# Reading an antibody interface with a Porticoccaceae ABM domain-containing protein

A tryptophan near the C-terminus is the landmark of this site on an ABM domain-containing protein from Porticoccaceae. The site also spans helical, loop and strand segments rich in glutamate.

Target sequence: MIIRLFKAKIHPGKLNSWEEKVEKFSIPWLKEQEGLLEYYPGKPLSDQSRVYSMLSLWESIEVLKKAVGEDWEQVVLLEDEASLVEEASVEHFEFFGAPPAWLDSEA

Starting antibody Fv: VH: EVQLVESGGGLVQPGGSLRLSCAASGFTISRYNMDWVRQAPGKGLEWVADVDRRSGRAIYNQRFKGRFTLSVDRSKNTLYLQMNSLRAEDTAVYYCARHKGLSELHAYWGQGTLVTVSS VL: DIQMTQSPSSLSASVGDRVTITCKASQDIYYILAWYQQKPGKAPKLLIYSASRLETGVPSRFSGSGSGTDFTLTISSLQPEDFATYYCQQYDNYPLTFGQGTKVEIK

All structures and outcomes here are computed predictions, and real binding may differ. Numbering is sequential along each chain. Each design modifies the baseline, meaning the best design so far, whose contacts can vary a little between models.

## Heavy-chain S30->H + R54->W + light-chain R53->L

Q: Heavy-chain S30 (CDR-H1) hydrogen-bonds to the target's W102 backbone, and R54 (CDR-H2) lies against W102 while salt-bridging target E38. Light-chain R53 (CDR-L2) grazes target W29 and E32. What do these substitutions do?

A: The modelled interface deteriorates, and the baseline stays. No reliable pose emerges, but losing the positive charge beside E38 may contribute.

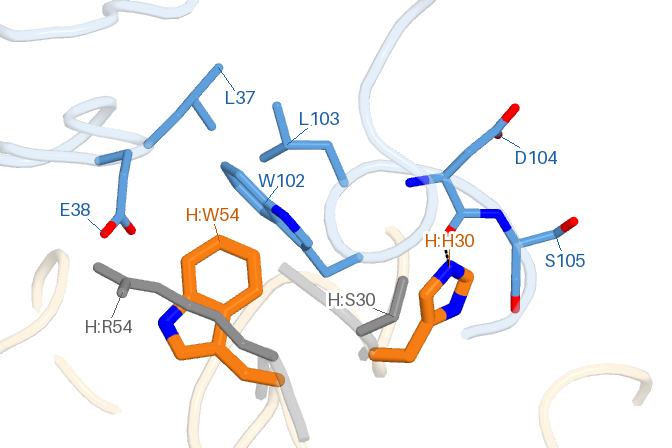
Heavy-chain R54->W + S30->H near target E38 and W102, with old side chains gray, new ones orange and target residues blue. These views use one predicted model apiece and draw its polar contacts as dashes; some don't hold up in repeat predictions, and the text doesn't count them.

## Heavy-chain R53->N + Y108->K + light-chain S50->K

Q: Heavy-chain R53 (CDR-H2) bonds to the target's L37 backbone, pairs with E38 and touches W102. Heavy-chain Y108 (CDR-H3) brushes target E34, and light-chain S50 (CDR-L2) hydrogen-bonds to target E32. How does this design fare?

A: It shows a large predicted loss and is dropped. Its placement is uncertain, though asparagine plausibly lacks the reach and charge to replace arginine.

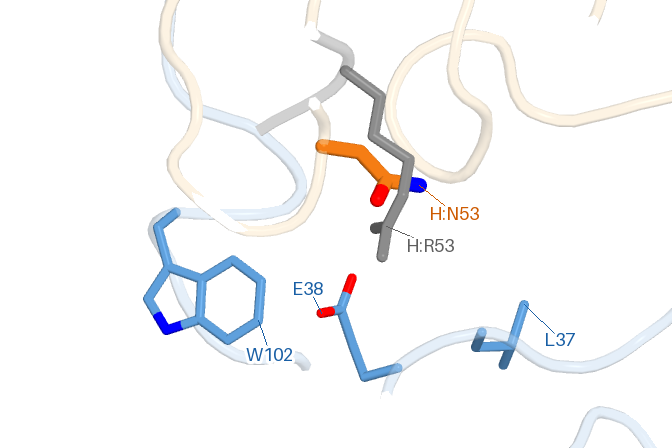
Heavy-chain R53->N beside target L37, E38 and W102.

## Heavy-chain G101->Y + S103->A

Q: In CDR-H3, G101 skims target K31 through E34, while S103 touches K31 and E32 and shares a backbone hydrogen bond with K31. What follows?

A: The modelled interface improves greatly, making this the baseline. Y101 rests against target E32, Q33 and E34, and A103 keeps the backbone bond. Light-chain Y30 gains contact with target E20 and F25, and light-chain D92 pairs with target K24, while heavy-chain R98 loses its bridge to E34. The ring probably fills space that glycine leaves empty, although neither substitution is tested alone.

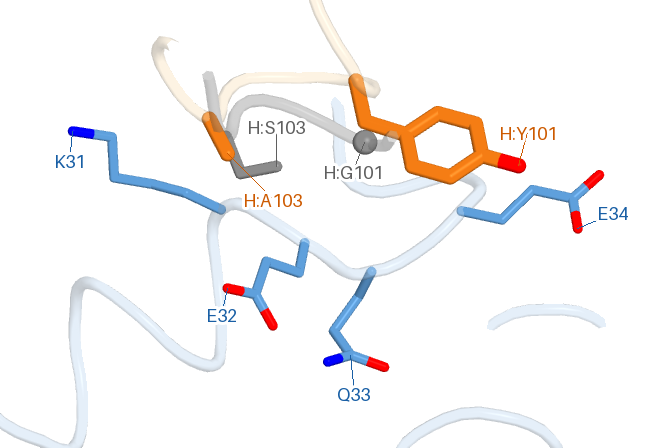
Heavy-chain G101->Y + S103->A along target K31 through E34.

## Heavy-chain R31->S + R54->S

Q: R31 (CDR-H1) salt-bridges target E59 and touches L103, while R54 engages target E38 and W102. What happens with serines?

A: They are predicted to destabilize the complex severely and are discarded. S31 bonds to the target's W102 backbone, heavy-chain S30 loses that bond, and S54 scarcely reaches W102. The missing salt bridges are the likely cost.

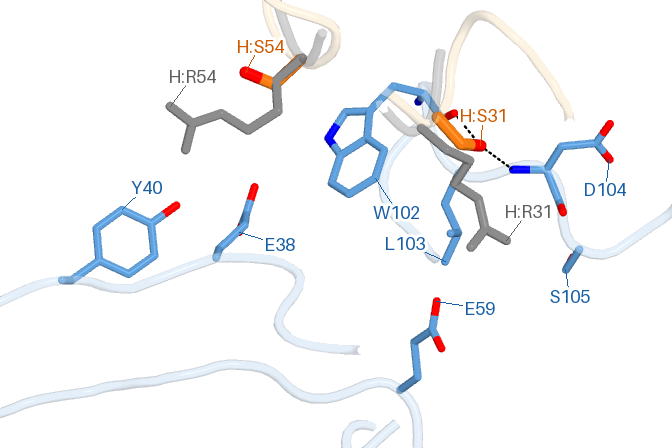
Heavy-chain R31->S + R54->S near target E38, E59 and W102.

## Heavy-chain R31->Y + Y101->S + L102->S

Q: R31 pairs with target E59, and Y101 covers target E32 through E34. L102 (CDR-H3) nestles against target K31, L36 and Y39, with a backbone bond to K31. What is the effect?

A: The modelled interaction gets much weaker, so the baseline holds. Without a dependable pose, lost charge and contact surface are only possible explanations.

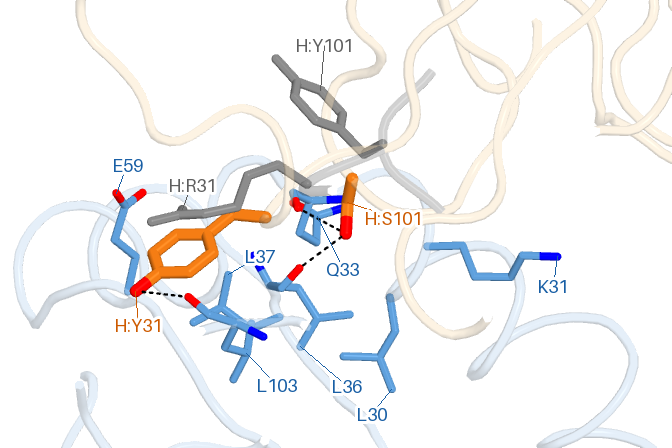
Heavy-chain Y101->S + R31->Y near target Q33, E59 and L103.

## Heavy-chain T28->R + R54->K

Q: T28 (CDR-H1) makes no consistent contact, whereas R54 meets target E38 and W102. How does the interface respond?

A: There is a predicted gain, and both substitutions carry forward. R28 salt-bridges target D104, and K54 preserves the arginine's contacts. Heavy-chain A103 picks up target E32, while heavy-chain R31 leaves target L103. Added positive charge probably suits this acidic surface, but the credit cannot be divided.

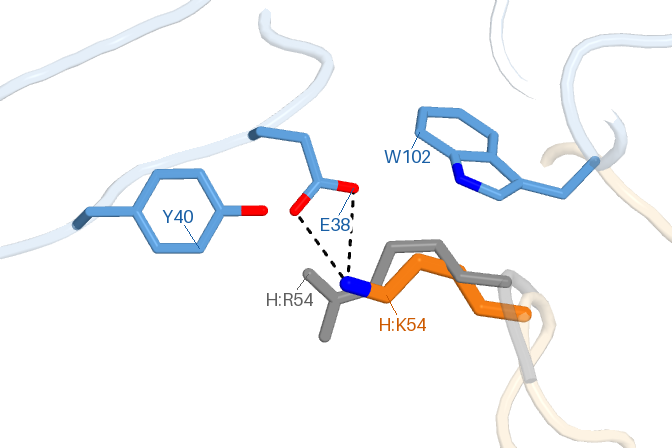
Heavy-chain R54->K beside target E38, Y40 and W102.

## Heavy-chain K54->N + Y101->K + light-chain S50->D

Q: Heavy-chain K54 pairs with target E38, and Y101 lies on target Q33 and E34. Light-chain S50 bonds to target E32. What results?

A: The combination is predicted to be very damaging and is set aside. The pose is unresolved, but removing a cation near E38 and adding an anion near E32 could both hurt.

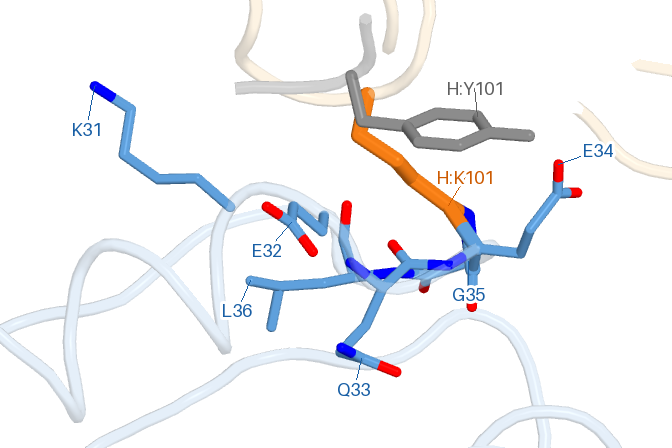
Heavy-chain Y101->K along target K31 through L36.

## Heavy-chain Y101->Q + light-chain Y49->D

Q: Heavy-chain Y101 contacts target Q33 and E34, and light-chain framework Y49 leans on target E32. What does exchanging these rings do?

A: The modelled interaction gets weaker, and both tyrosines stay. Q101 still covers target E32 through E34. D49 puts negative charge near E32, and that repulsion may outweigh a new bridge from light-chain R53 to E32.

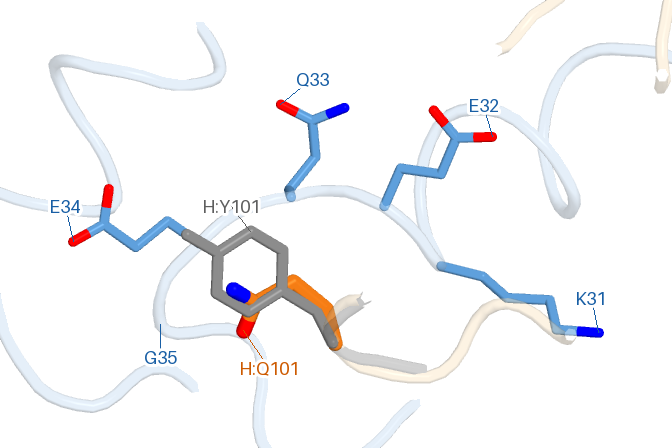
Heavy-chain Y101->Q along target K31 through G35.

## Heavy-chain R31->Y + L102->S

Q: R31 now touches target L37 while pairing with E59, and L102 meets target K31, L36 and Y39. How do these substitutions fare with heavy-chain Y101 retained?

A: A large predicted loss rules them out. No trustworthy pose shows why, but the pair evidently hurts even with Y101 present.

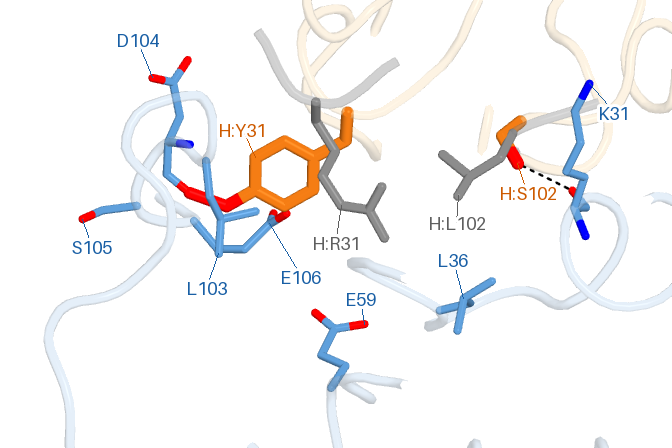
Heavy-chain R31->Y + L102->S near target K31, L36 and E59.

## Heavy-chain Y101->H + A103->H

Q: Y101 sits on target Q33 and E34, and A103 against target K31 and E32. What do histidines bring?

A: The modelled interface deteriorates sharply, leaving the baseline in place. Crowding at heavy-chain 103 is conceivable, though the model cannot place this design reliably.

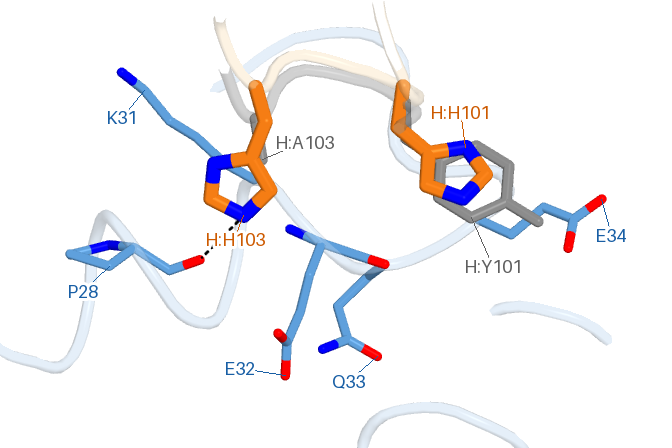
Heavy-chain A103->H + Y101->H near target P28 and K31 through E34.

## Heavy-chain R28->K + Y101->K

Q: R28 pairs with target D104, and Y101 covers target Q33 and E34. What about lysines?

A: They are predicted to destabilize the complex greatly and are not kept. K28 touches target S105 instead of D104. K101 contacts target E34 and salt-bridges E59, while heavy-chain L102 loses target L36. The new charge pair apparently cannot repay the lost contacts.

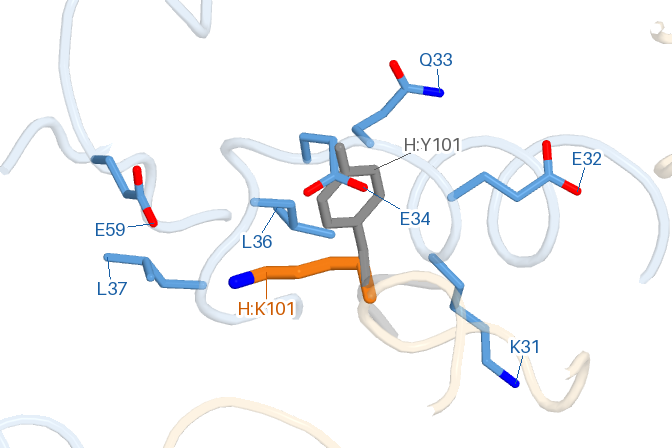
Heavy-chain Y101->K near target Q33, E34 and E59.

## Heavy-chain R31->Y + L102->N

Q: R31 engages target L37 and E59, and L102 adjoins target K31, L36 and Y39. How does this pairing compare?

A: The modelled interaction gets far weaker, so the baseline stands. Y31 rests on target L103 and D104, with no bridge to E59. N102 retains K31 and bonds to the target's L36 backbone. Heavy-chain S30 and A103 lose target W102 and E32, respectively. A disrupted CDR-H1 grip is a plausible cause.

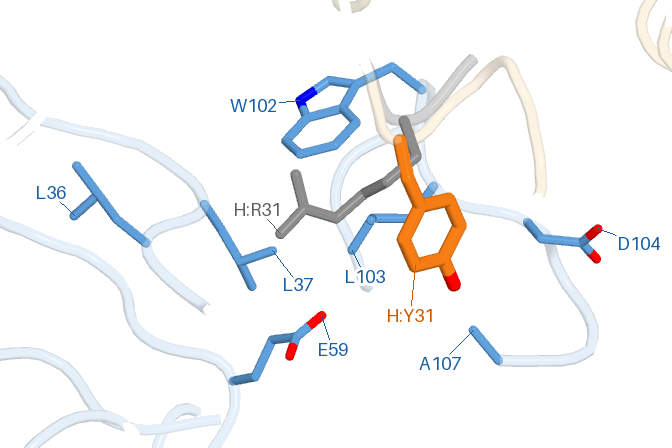
Heavy-chain R31->Y near target E59, L103 and D104.

## Heavy-chain Y101->I + light-chain S50->F + Y91->V

Q: Heavy-chain Y101 meets target Q33 and E34, while light-chain S50 and Y91 (CDR-L3) hydrogen-bond to target E32. What do nonpolar replacements do?

A: They are predicted to be highly damaging and are dropped. No clear pose results, but E32 may be left short of polar partners.

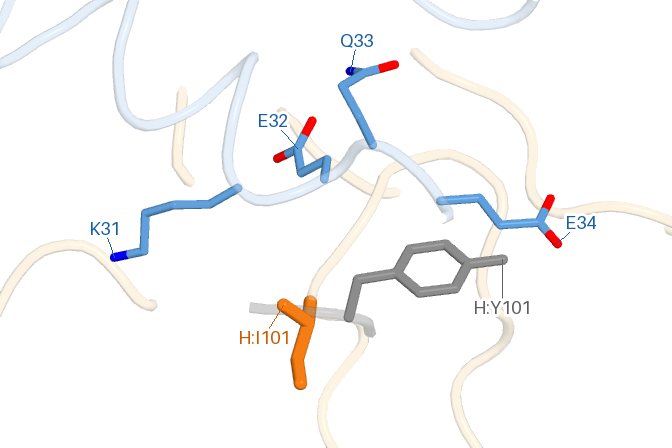
Heavy-chain Y101->I, overlaid on the baseline pose, beside target K31 through E34.

## Heavy-chain R28->N + L102->D

Q: R28 salt-bridges target D104, and L102 fits against target K31, L36 and Y39. What changes?

A: The pair is predicted to be tolerated, about level with the baseline, which stays. N28 hydrogen-bonds to target E106, and D102 keeps the K31 contact and backbone bond. Heavy-chain R53 and K54 bond to the target's L36 and L37 backbones, while heavy-chain S30 loses target W102. These new bonds may compensate for lost packing, suggesting leucine is replaceable.

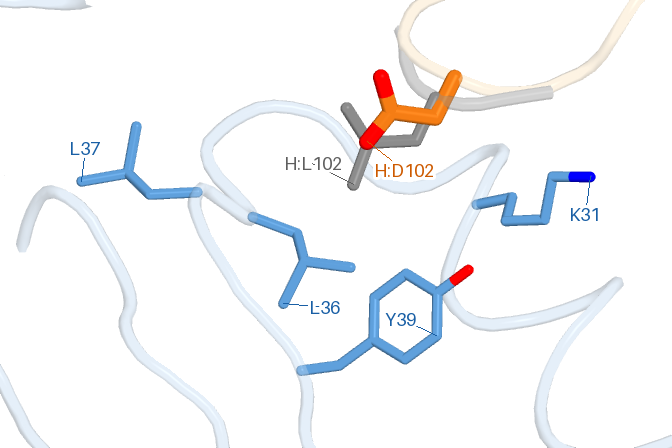
Heavy-chain L102->D beside target K31, L36, L37 and Y39.

## Heavy-chain R31->N + light-chain Y30->E

Q: Heavy-chain R31 contacts target L37 and E59. Light-chain Y30 (CDR-L1) bonds to target E20 and lies against K24 and F25. What is the outcome?

A: The predicted loss is large, and neither substitution is kept. The pose is uncertain; losing the E59 bridge and placing an acid near E20 might both contribute.

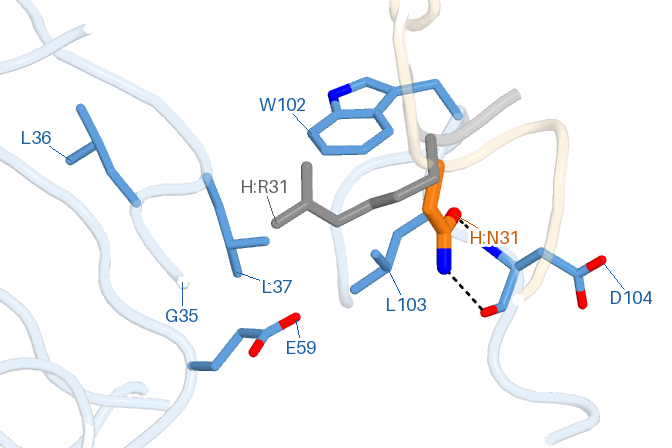
Heavy-chain R31->N near target L37, E59 and L103.

## Light-chain Y31->H + I32->Q + D92->Y

Q: In CDR-L1, Y31 touches target F25 and I32 touches target P28. D92 (CDR-L3) salt-bridges target K24. How does this design do?

A: It is predicted to be advantageous and becomes the baseline. H31 and Q32 keep those contacts, while Y92 both hydrogen-bonds to and lies along K24. Light-chain S50 loses its bond to target E32. A ring against lysine's hydrocarbon stem may help, though its contribution is not isolated.

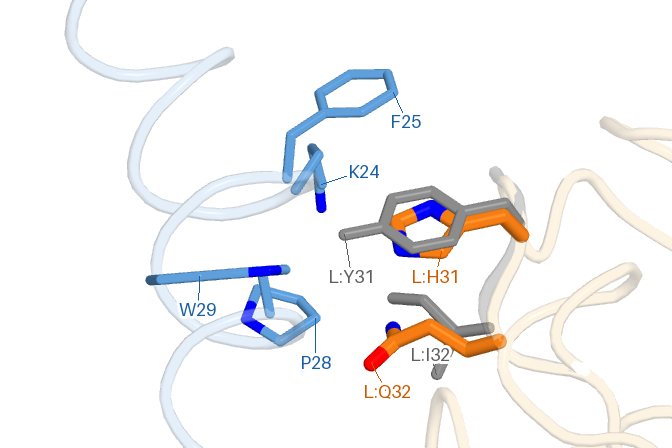
Light-chain Y31->H + I32->Q near target K24, F25, P28 and W29.

## The substitutions carried forward

The best design combines heavy-chain T28->R + R54->K + G101->Y + S103->A with light-chain Y31->H + I32->Q + D92->Y. Its interface is modelled with confidence and represents a large predicted gain over the start.

Final sequence: VH: EVQLVESGGGLVQPGGSLRLSCAASGFRISRYNMDWVRQAPGKGLEWVADVDRKSGRAIYNQRFKGRFTLSVDRSKNTLYLQMNSLRAEDTAVYYCARHKYLAELHAYWGQGTLVTVSS VL: DIQMTQSPSSLSASVGDRVTITCKASQDIYHQLAWYQQKPGKAPKLLIYSASRLETGVPSRFSGSGSGTDFTLTISSLQPEDFATYYCQQYYNYPLTFGQGTKVEIK

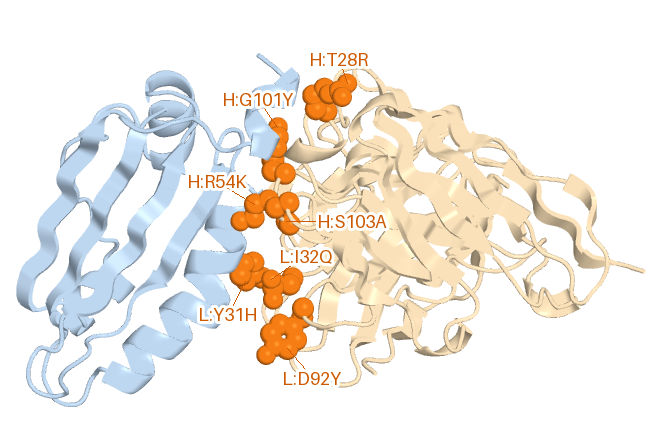
The final complex, with the target pale blue, the binder pale orange and substituted side chains as orange spheres.

## What this target wants

Because substitutions always come in groups, preferences at single positions are inferences. The predictions favor positive heavy-chain side chains facing target acids: arginine at 31 for E59, and lysine or arginine at 54 for E38. Heavy-chain S30, R53 and K54 gather around target W102.

In CDR-H3, they favor tyrosine at 101 over target Q33 and E34, with a small residue at 103. The backbones of 102 and 103 and the charge of E104 hold target K31. Heavy-chain 28 and 102 appear more adaptable.

On the light chain, they favor tyrosines: Y30 and Y92 at target K24, and Y49 and Y91 at target E32. They argue against replacing heavy-chain R31 or Y101, removing the charge from heavy-chain 53 or 54, or placing light-chain acids beside target E20 or E32.